The target was a Tsi6 domain-containing protein from Chryseobacterium, possibly represented here by just one domain. Its site lay mainly on helices and a connecting loop, where hydrophobic side chains sat among many acidic ones.

Target sequence: MPILKPQIIQSNIRDLEASRNNQYNRYLLNKISVIIEGLVKSKDKNYGERFKEIQLILAGLREPYDISTGNLINAETKSIILDLYEEVIEILKSY

The starting binder was a nanobody (VHH): EVQLVESGGGQVETGGSLRLSCQASGSLFSIQLMAWFRQRPGKEREFVATITSNGGTITYGSSVKGRFTISRDNAKSTVYLQMNSLKPEDTAVYYCYAYHRRRYSWGQGTQVTVSS

Backbone model:
């Protein structure tokens, strides 16, 4: 049964905390998406279903858009991404 | 917490059209994001379409892009999914989803069945 290892938890917290100050929504979305993928694979019994739900939400925030701009400029989308950052950080700190 | 009621599901032939509705109730007037997800037989739930509160961002899953259209009526707290050119692989339970300030709500789902 896979469980979250303390070193992985701390690394993910550190990555999210550092990334949330990035001014490019594309980097924000990609960073949390990679972390969530790993968290879903852990099949955590307490938060595994919430991680899957967050993964679904993130899929809906990915825009097919012009690569030349390179980021999400919509303030509503950024606010949602940052809310998800804070939620995931809070969950990881609770371990 | 917002409650979501889906309607408009049913049975339709390949090539046909359906319009799903999702009305939000018991919540704040302005919902940041509304979305449709679906669960096809034997599959996990998957993303179909999203729309933000002002309609400024609309995103579609690759398998439905060009065939489905999401729209939103903020005054009625309702989101619509117009489904055209339906295929048997669109057969699924369709779920409405709402997000507002870290509050999450799912509807009960509405069945769409596309016959060959």
């Amino acid at each position: 049964m896979p469980i979250l290892k303390p070193q992985i938890i701390q690394s993910n917290i550190r990555d999210l905390e550092a990334s949330r100050n990035n001014q490019y929504n594309r980097y924000l979305l990609n960073k949390i998406s990679v972390i969530i993928e790993g968290l879903v694979k852990s099949k955590d019994k307490n938060y595994g279903e919430r991680f899957k739900e967050i993964q679904l939400i993130l899929a809906g925030l990915r825009e097919p858009y012009d690569i030349s701009t390179g980021n999400l400029i919509n303030a509503e989308t950024k606010s949602i991404i940052l809310d998800l950052y804070e939620e995931v950080i809070e969950i990881l700190k609770s371990y | 917490e917002v409650q979501l009621v889906e309607s408009g599901g049913g049975q339709v032939e390949t090539g046909g059209s359906l319009r799903l509705s999702c009305q939000a109730s018991g919540s704040l007037f302005s919902i940041q994001l509304m979305a449709w997800f679906r669960q096809r037989p034997g599959k996990e739930r998957e993303f179909v379409a999203t729309i933000t509160s002002n309609g400024g961002t609309i995103t579609y899953g690759s398998s439905v892009k060009g065939r489905f259209t999401i729209s939103r009526d903020n005054a009625k707290s309702t989101v619509y999914l117009q489904m055209n050119s339906l295929k048997p692989e669109d057969t699924a339970v369709y779920y409405c989803y709402a997000y507002h300030r870290r509050r999450y709500s799912w509807g009960q789902g509405t069945q769409v069945t596309v016959s060959s």

Residues are numbered sequentially along each chain, not by an antibody scheme. Every structure and binding effect described here was computed, not measured.

The first design put serine in place of both Thr57 and Tyr104 of the binder. Thr57, in CDR2, had hydrogen-bonded to the target's Asn74, while Tyr104, in CDR3, had lain against and hydrogen-bonded to the target's Arg50 and Glu87. Modeling suggested that the binder retained about the same affinity. Ser57 only grazed the target, but Ser104 kept the bond to Arg50, and new contacts nearby may have offset the losses. The starting nanobody remained the running best.

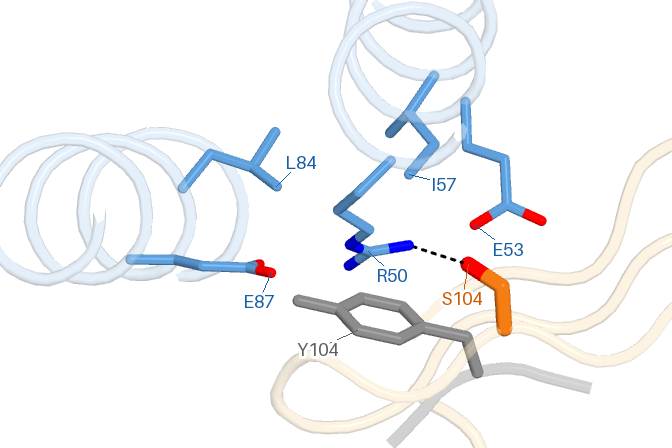
Serine in place of Tyr104 near the target's Arg50 and Glu87, with the old side chain gray, the new one orange and target residues blue. Each close-up shows one of several predicted models, with close polar atoms joined by dashes; the text follows the consensus of the predictions, so the two can differ.

Next came valine in place of Leu33, a CDR1 residue that rested on the target's Leu61 and Ile80. Against the running best, this variant lost on predicted affinity. Valine reached only Ile80, so it was probably too short to span that hydrophobic patch.

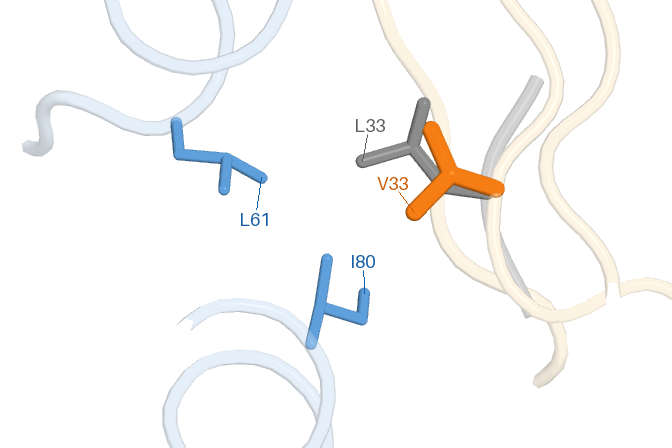
Valine in place of Leu33, with the target's Leu61 and Ile80.

Another design tried lysine in place of Tyr104, the partner of the target's Arg50 and Glu87. This swap was predicted to hinder binding. Lysine formed a salt bridge with Glu87 but also brought its positive charge close to Arg50, and that repulsion may have outweighed the attraction.

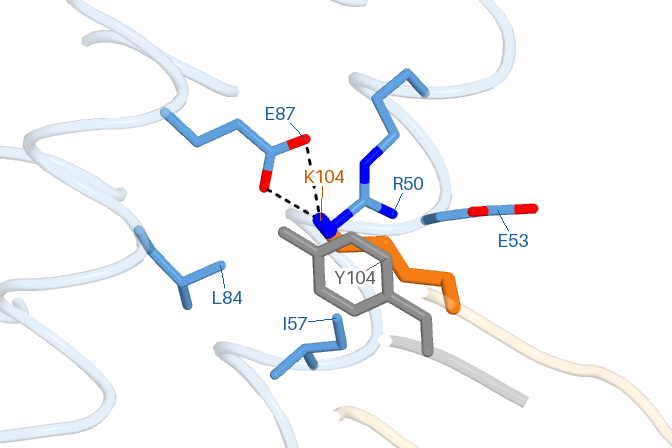
Lysine in place of Tyr104, near the target's Arg50 and Glu87.

Asparagine in place of Gln32 was paired with glutamine in place of Thr50. The binder's Gln32 had touched the target's Ile80, and Thr50 had nestled against the target's Gly60, hydrogen-bonding to its backbone. Modeling suggested that the binder lost affinity. Both new residues kept those contacts, but the binder's Leu33 and Phe47 parted from the target's Leu61 and Ala59, perhaps reflecting a small shift in fit.

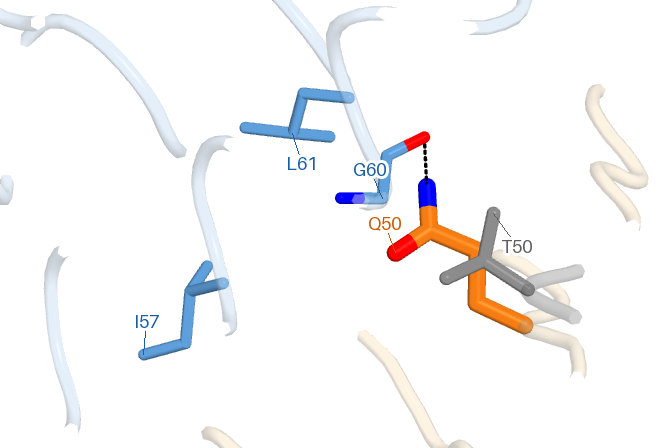
Glutamine in place of Thr50, with the target's Ile57, Gly60 and Leu61.

The following design had leucine in place of Thr52, asparagine in place of Gly55, phenylalanine in place of Arg102 and glycine in place of Tyr104. Thr52 had hydrogen-bonded to the target's Glu76, Gly55 had lacked a steady partner, Arg102 had formed a salt bridge with Glu90, and Tyr104 had engaged Arg50 and Glu87. This variant won on predicted affinity and became the running best.

Leu52 now lay against the target's Glu76 and Thr77, Asn55 hydrogen-bonded to Asn74 and Glu76, and Phe102 rested on Glu86 and Glu87. Gly104 made little contact, while the binder's Tyr97 and Gln32 gained bonds to the target's Glu53 and Asp83. A closer fit across the loops was a plausible cause, though no single swap could be credited.

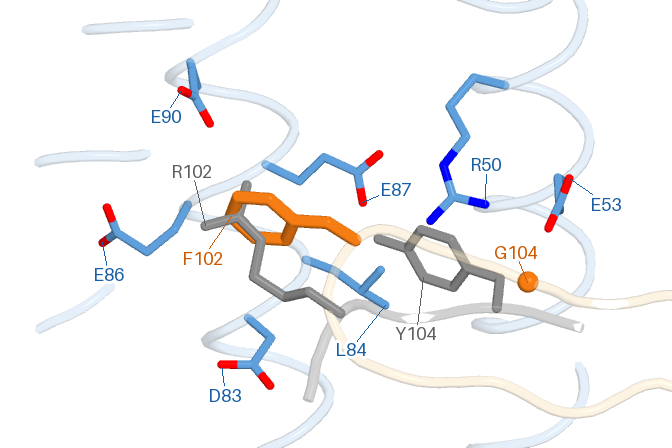
Phenylalanine in place of Arg102 and glycine in place of Tyr104, near the target's Arg50, Glu86, Glu87 and Glu90.

On that new background, lysine was put in place of Leu52, which touched the target's Glu76 and Thr77. The swap hindered binding in the model. Lysine kept only Thr77 and formed no salt bridge with Glu76, suggesting that shape mattered more here than opposite charge.

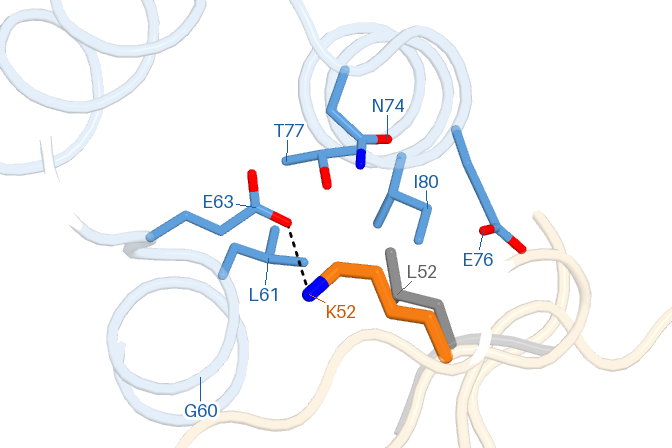
Lysine in place of Leu52, near the target's Glu76 and Thr77.

One design combined asparagine in place of Leu52, serine in place of Thr57, and lysine in place of both Tyr97 and Phe102. On the target, these had respectively contacted Glu76 and Thr77, Asn74, Glu53 and Ile57, and Glu86 and Glu87. Modeling suggested a large loss of affinity, and no reliable complex emerged. Removing so much nonpolar surface may have been responsible, but there were no trustworthy contacts to check.

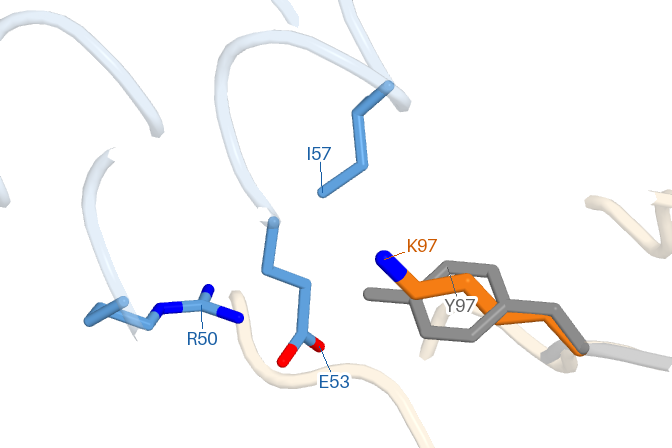
Lysine in place of Tyr97, laid onto the earlier design's pose near the target's Glu53 and Ile57.

Tryptophan in place of both Thr59 and Arg101 came with asparagine in place of Phe102 and glutamate in place of Arg103. Arg101 had formed a salt bridge with the target's Asp83, and Phe102 had covered Glu86 and Glu87. Thr59 had only brushed the target's Gly60 and Arg62, as Arg103 had its Arg50 and Glu53. Against the running best, this variant lost on computed affinity. Trp59 spread along the target from Gly60 to Pro64, but the altered CDR3 residues almost entirely let go, which probably cost more than tryptophan added.

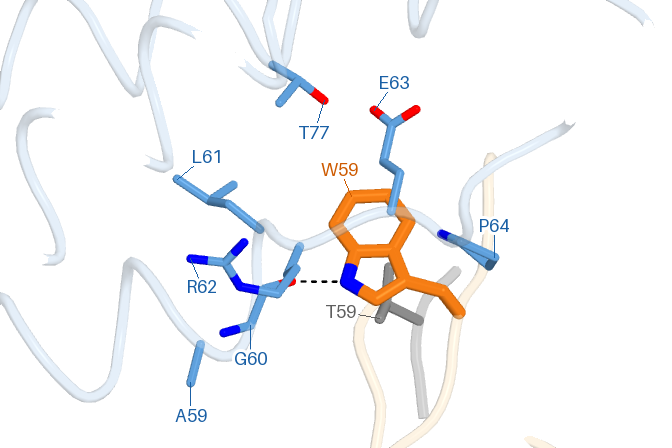
Tryptophan in place of Thr59, beside the target's stretch from Ala59 to Pro64.

The next design used tryptophan in place of Thr50, alanine in place of Leu52, asparagine in place of Thr59 and leucine in place of Phe102. Thr50 and, faintly, Thr59 had met the target's Gly60, Leu52 its Glu76 and Thr77, and Phe102 its Glu86 and Glu87. Together the swaps were predicted to hinder binding severely. Trp50 reached Leu61 and Thr77, Ala52 kept only Glu76, Asn59 found no steady partner, and Leu102 moved to Asp83. The binder's Gln32 also lost its contacts, hinting at a wider disturbance.

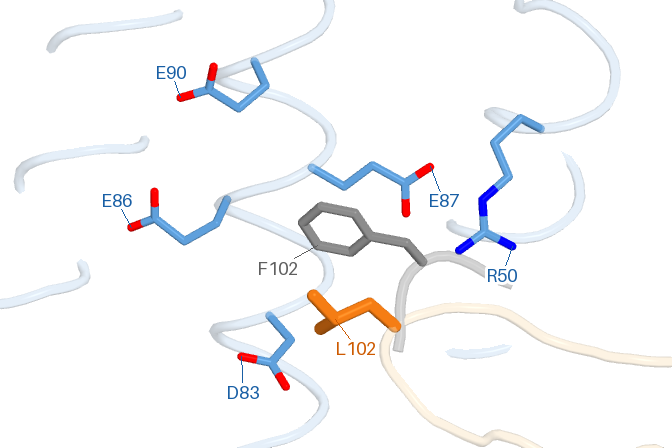
Leucine in place of Phe102, near the target's Asp83, Glu86 and Glu87.

Asparagine was then tried in place of Ser53, which made a backbone hydrogen bond with the target's Glu76. Modeling suggested that the binder retained its affinity. The bond persisted, as suits a main-chain interaction, and the running best stayed unchanged.

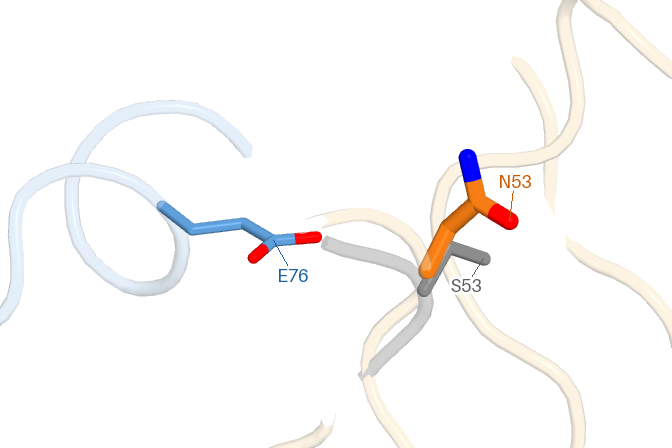
Asparagine in place of Ser53, beside the target's Glu76.

Another design put phenylalanine in place of both Leu52 and Tyr99, isoleucine in place of Arg101 and asparagine in place of Phe102. Tyr99 had sat against the target's Ile57, Ile80 and Leu84, Leu52 against Glu76 and Thr77, Arg101 against Asp83, and Phe102 against Glu86 and Glu87. The variant lost heavily on predicted affinity. The model could not place it with confidence, leaving the responsible swap unknown.

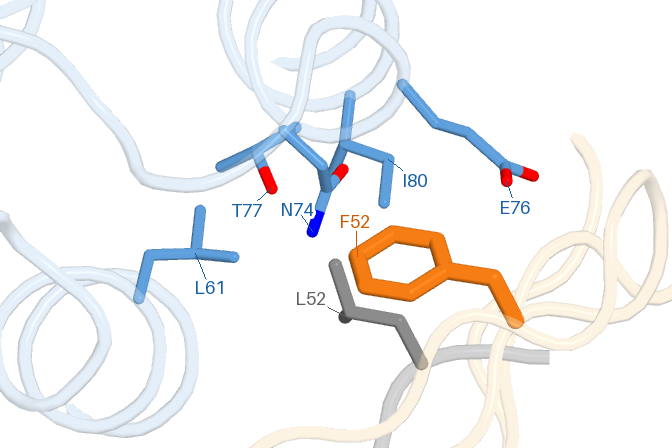
Phenylalanine in place of Leu52, near the target's Glu76 and Thr77.

Valine in place of Tyr99 changed just the CDR3 residue lying on the target's Ile57, Ile80 and Leu84. This swap was predicted to hinder binding greatly, and it left no dependable binding geometry. Valine is hydrophobic but probably too small to cover a patch that an aromatic ring had spanned.

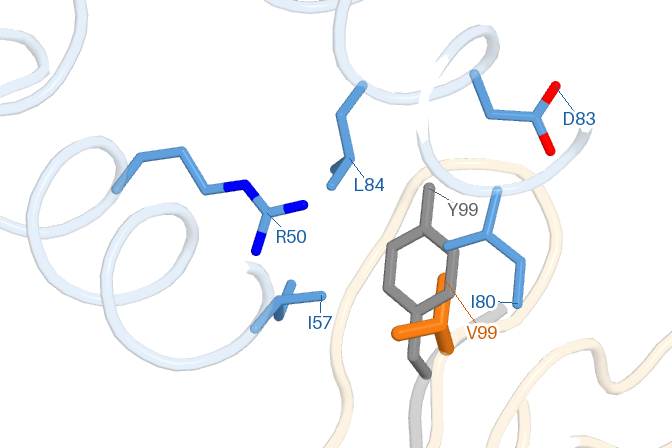
Valine in place of Tyr99, with the target's Ile57, Ile80 and Leu84.

Aspartate in place of Asn55 was joined by isoleucine in place of Thr59, lysine in place of Tyr97 and leucine in place of Phe102. On the target, Asn55 had bonded to Asn74 and Glu76, Thr59 had skimmed Gly60 and Arg62, Tyr97 had engaged Glu53 and Ile57, and Phe102 had met Glu86 and Glu87. Modeling suggested a steep fall in affinity, with no credible arrangement of the complex. A negative charge beside Glu76 and the loss of aromatic rings were both possible causes.

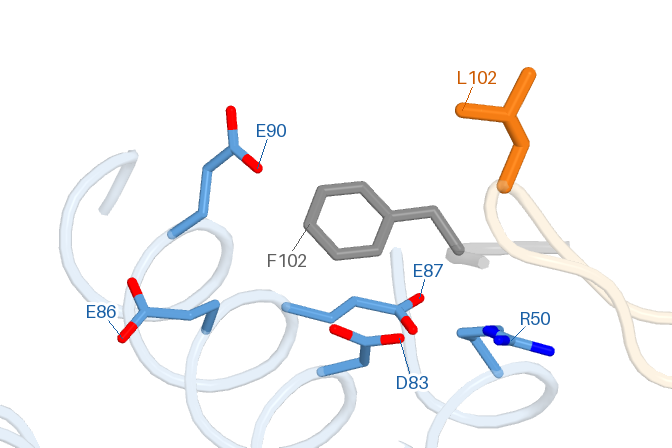
Leucine in place of Phe102, laid onto the earlier design's pose near the target's Glu86 and Glu87.

A subtler design had alanine in place of Gly104, which hardly reached the target's Arg50 and Glu53. Against the running best, it lost by a wide margin on predicted affinity. Alanine's own contacts were just as faint and did not explain this, although the binder's Gln32 lost its bond to Asp83, and Leu52 and Asn55 loosened from Glu76. Larger residues had been tolerated here in the starting nanobody, so the remodeled CDR3 may have come to depend on glycine's backbone freedom.

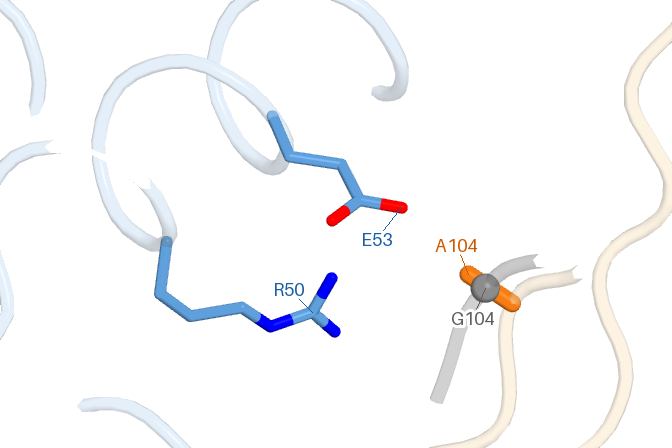
Alanine in place of Gly104, with the target's Arg50 and Glu53.

Serine in place of Arg101 came with isoleucine in place of Arg103. Arg101 had paired with the target's Asp83, while Arg103 had only grazed Arg50 and Glu53. These swaps strongly hindered binding in the model. Neither new residue held a steady contact, and the binder's Phe102 left Glu86. Losing positive charge opposite an acidic surface was a likely contributor.

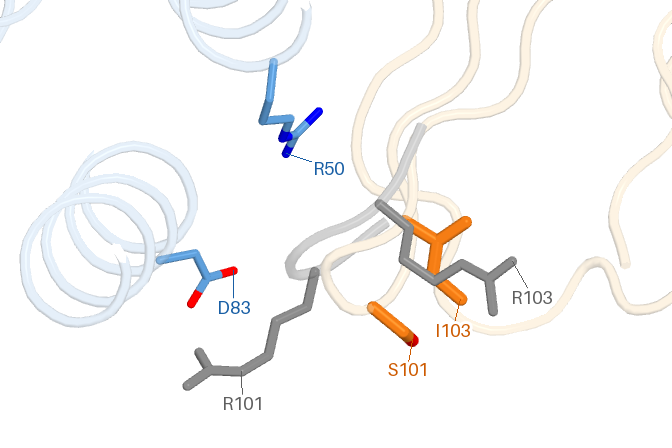
Serine in place of Arg101 and isoleucine in place of Arg103, with the target's Arg50 and Asp83.

The next design had lysine in place of Gln32 and tyrosine in place of Phe102. Gln32 had touched the target's Ile80 and hydrogen-bonded to Asp83, and Phe102 had lain on Glu86 and Glu87. Modeling suggested that the binder gained affinity, making this the running best. Lys32 kept Ile80, bonded to the target's Ser79 and took over the Asp83 salt bridge from the binder's Arg101. Tyr102 stayed on Glu87, hydrogen-bonded to Glu90, and made backbone bonds with the target's Arg50 and Glu87. Both a positive charge and a hydroxyl suit an acidic helix, so either swap could have helped.

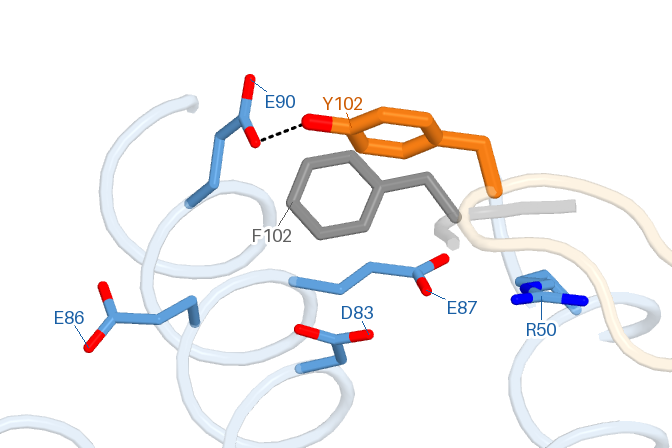
Tyrosine in place of Phe102, near the target's Arg50, Glu87 and Glu90.

Lysine was then put in place of Asn54, a CDR2 residue that touched the target's Glu76 and made a backbone hydrogen bond with it. This variant won on predicted affinity and became the running best. Lysine kept the same contacts, and the binder's Asn55 gained a bond to Glu76, though some contacts elsewhere faded. No salt bridge appeared at Lys54, so longer-range attraction to the acidic surface was only a possible explanation.

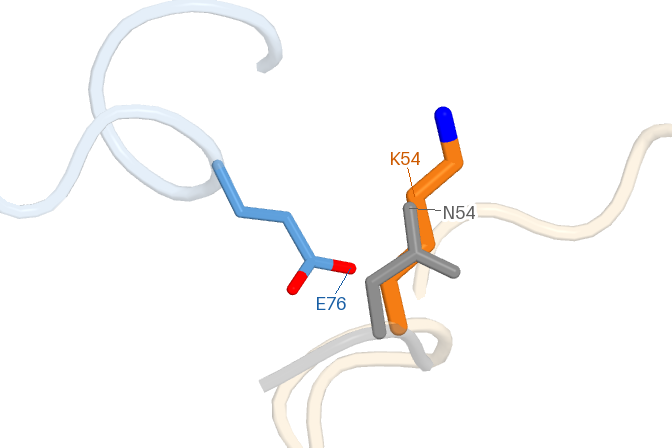
Lysine in place of Asn54, beside the target's Glu76.

Methionine in place of Leu52 again changed the residue lying on the target's Glu76 and Thr77. The swap was predicted to hinder binding. Methionine kept both partners and reached Ile80 as well, so lost contacts could not explain the result. Like lysine, it is flexible and unbranched, and may have fitted less snugly than leucine.

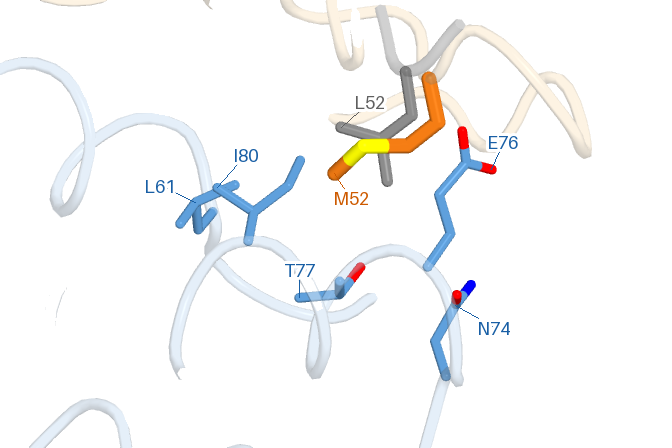
Methionine in place of Leu52, with the target's Glu76, Thr77 and Ile80.

The best design overall therefore carried Lys32, Leu52, Lys54, Asn55, Tyr102 and Gly104. It was predicted to bind far better than the starting nanobody, through a confidently modeled interface in which Arg101 again shared the target's Asp83 with Lys32.

Its sequence was: EVQLVESGGGQVETGGSLRLSCQASGSLFSIKLMAWFRQRPGKEREFVATILSKNGTITYGSSVKGRFTISRDNAKSTVYLQMNSLKPEDTAVYYCYAYHRYRGSWGQGTQVTVSS

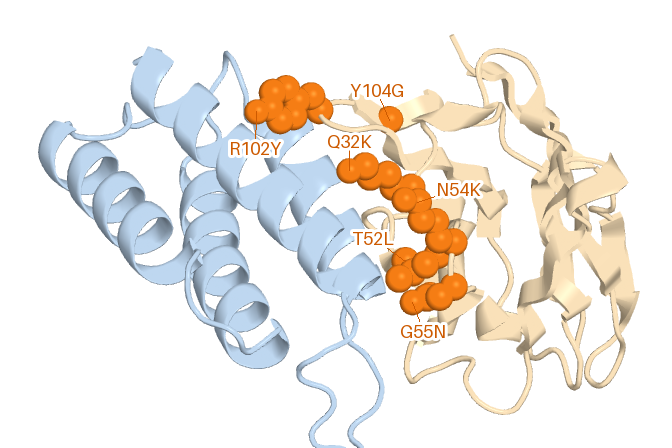
The whole final complex, with the target pale blue, the binder pale orange and side chains that differ from the start as orange spheres.

For this target, the predictions favored a well-covered hydrophobic center. The binder's Tyr99 supplied a large ring for the target's Ile57, Ile80 and Leu84, supported by Tyr97 and by leucine at position 33. Framework residues Phe37, Arg45 and Trp106 met the target's Leu56, while Phe47 and Thr50 lay against its Gly60.

Around that center, they favored partners for the target's acids. These were positive side chains at binder positions 32 and 101 for Asp83, tyrosine at 102 for Glu87 and Glu90, and leucine at 52, lysine at 54 and asparagine at 55 around Glu76. They argued against shrinking Leu33 or Tyr99 to valine, putting long flexible chains at 52, and stripping the arginines from CDR3. At position 104, they disfavored a positive charge beside the target's Arg50 and, once CDR3 had been remodeled, even the methyl group of alanine.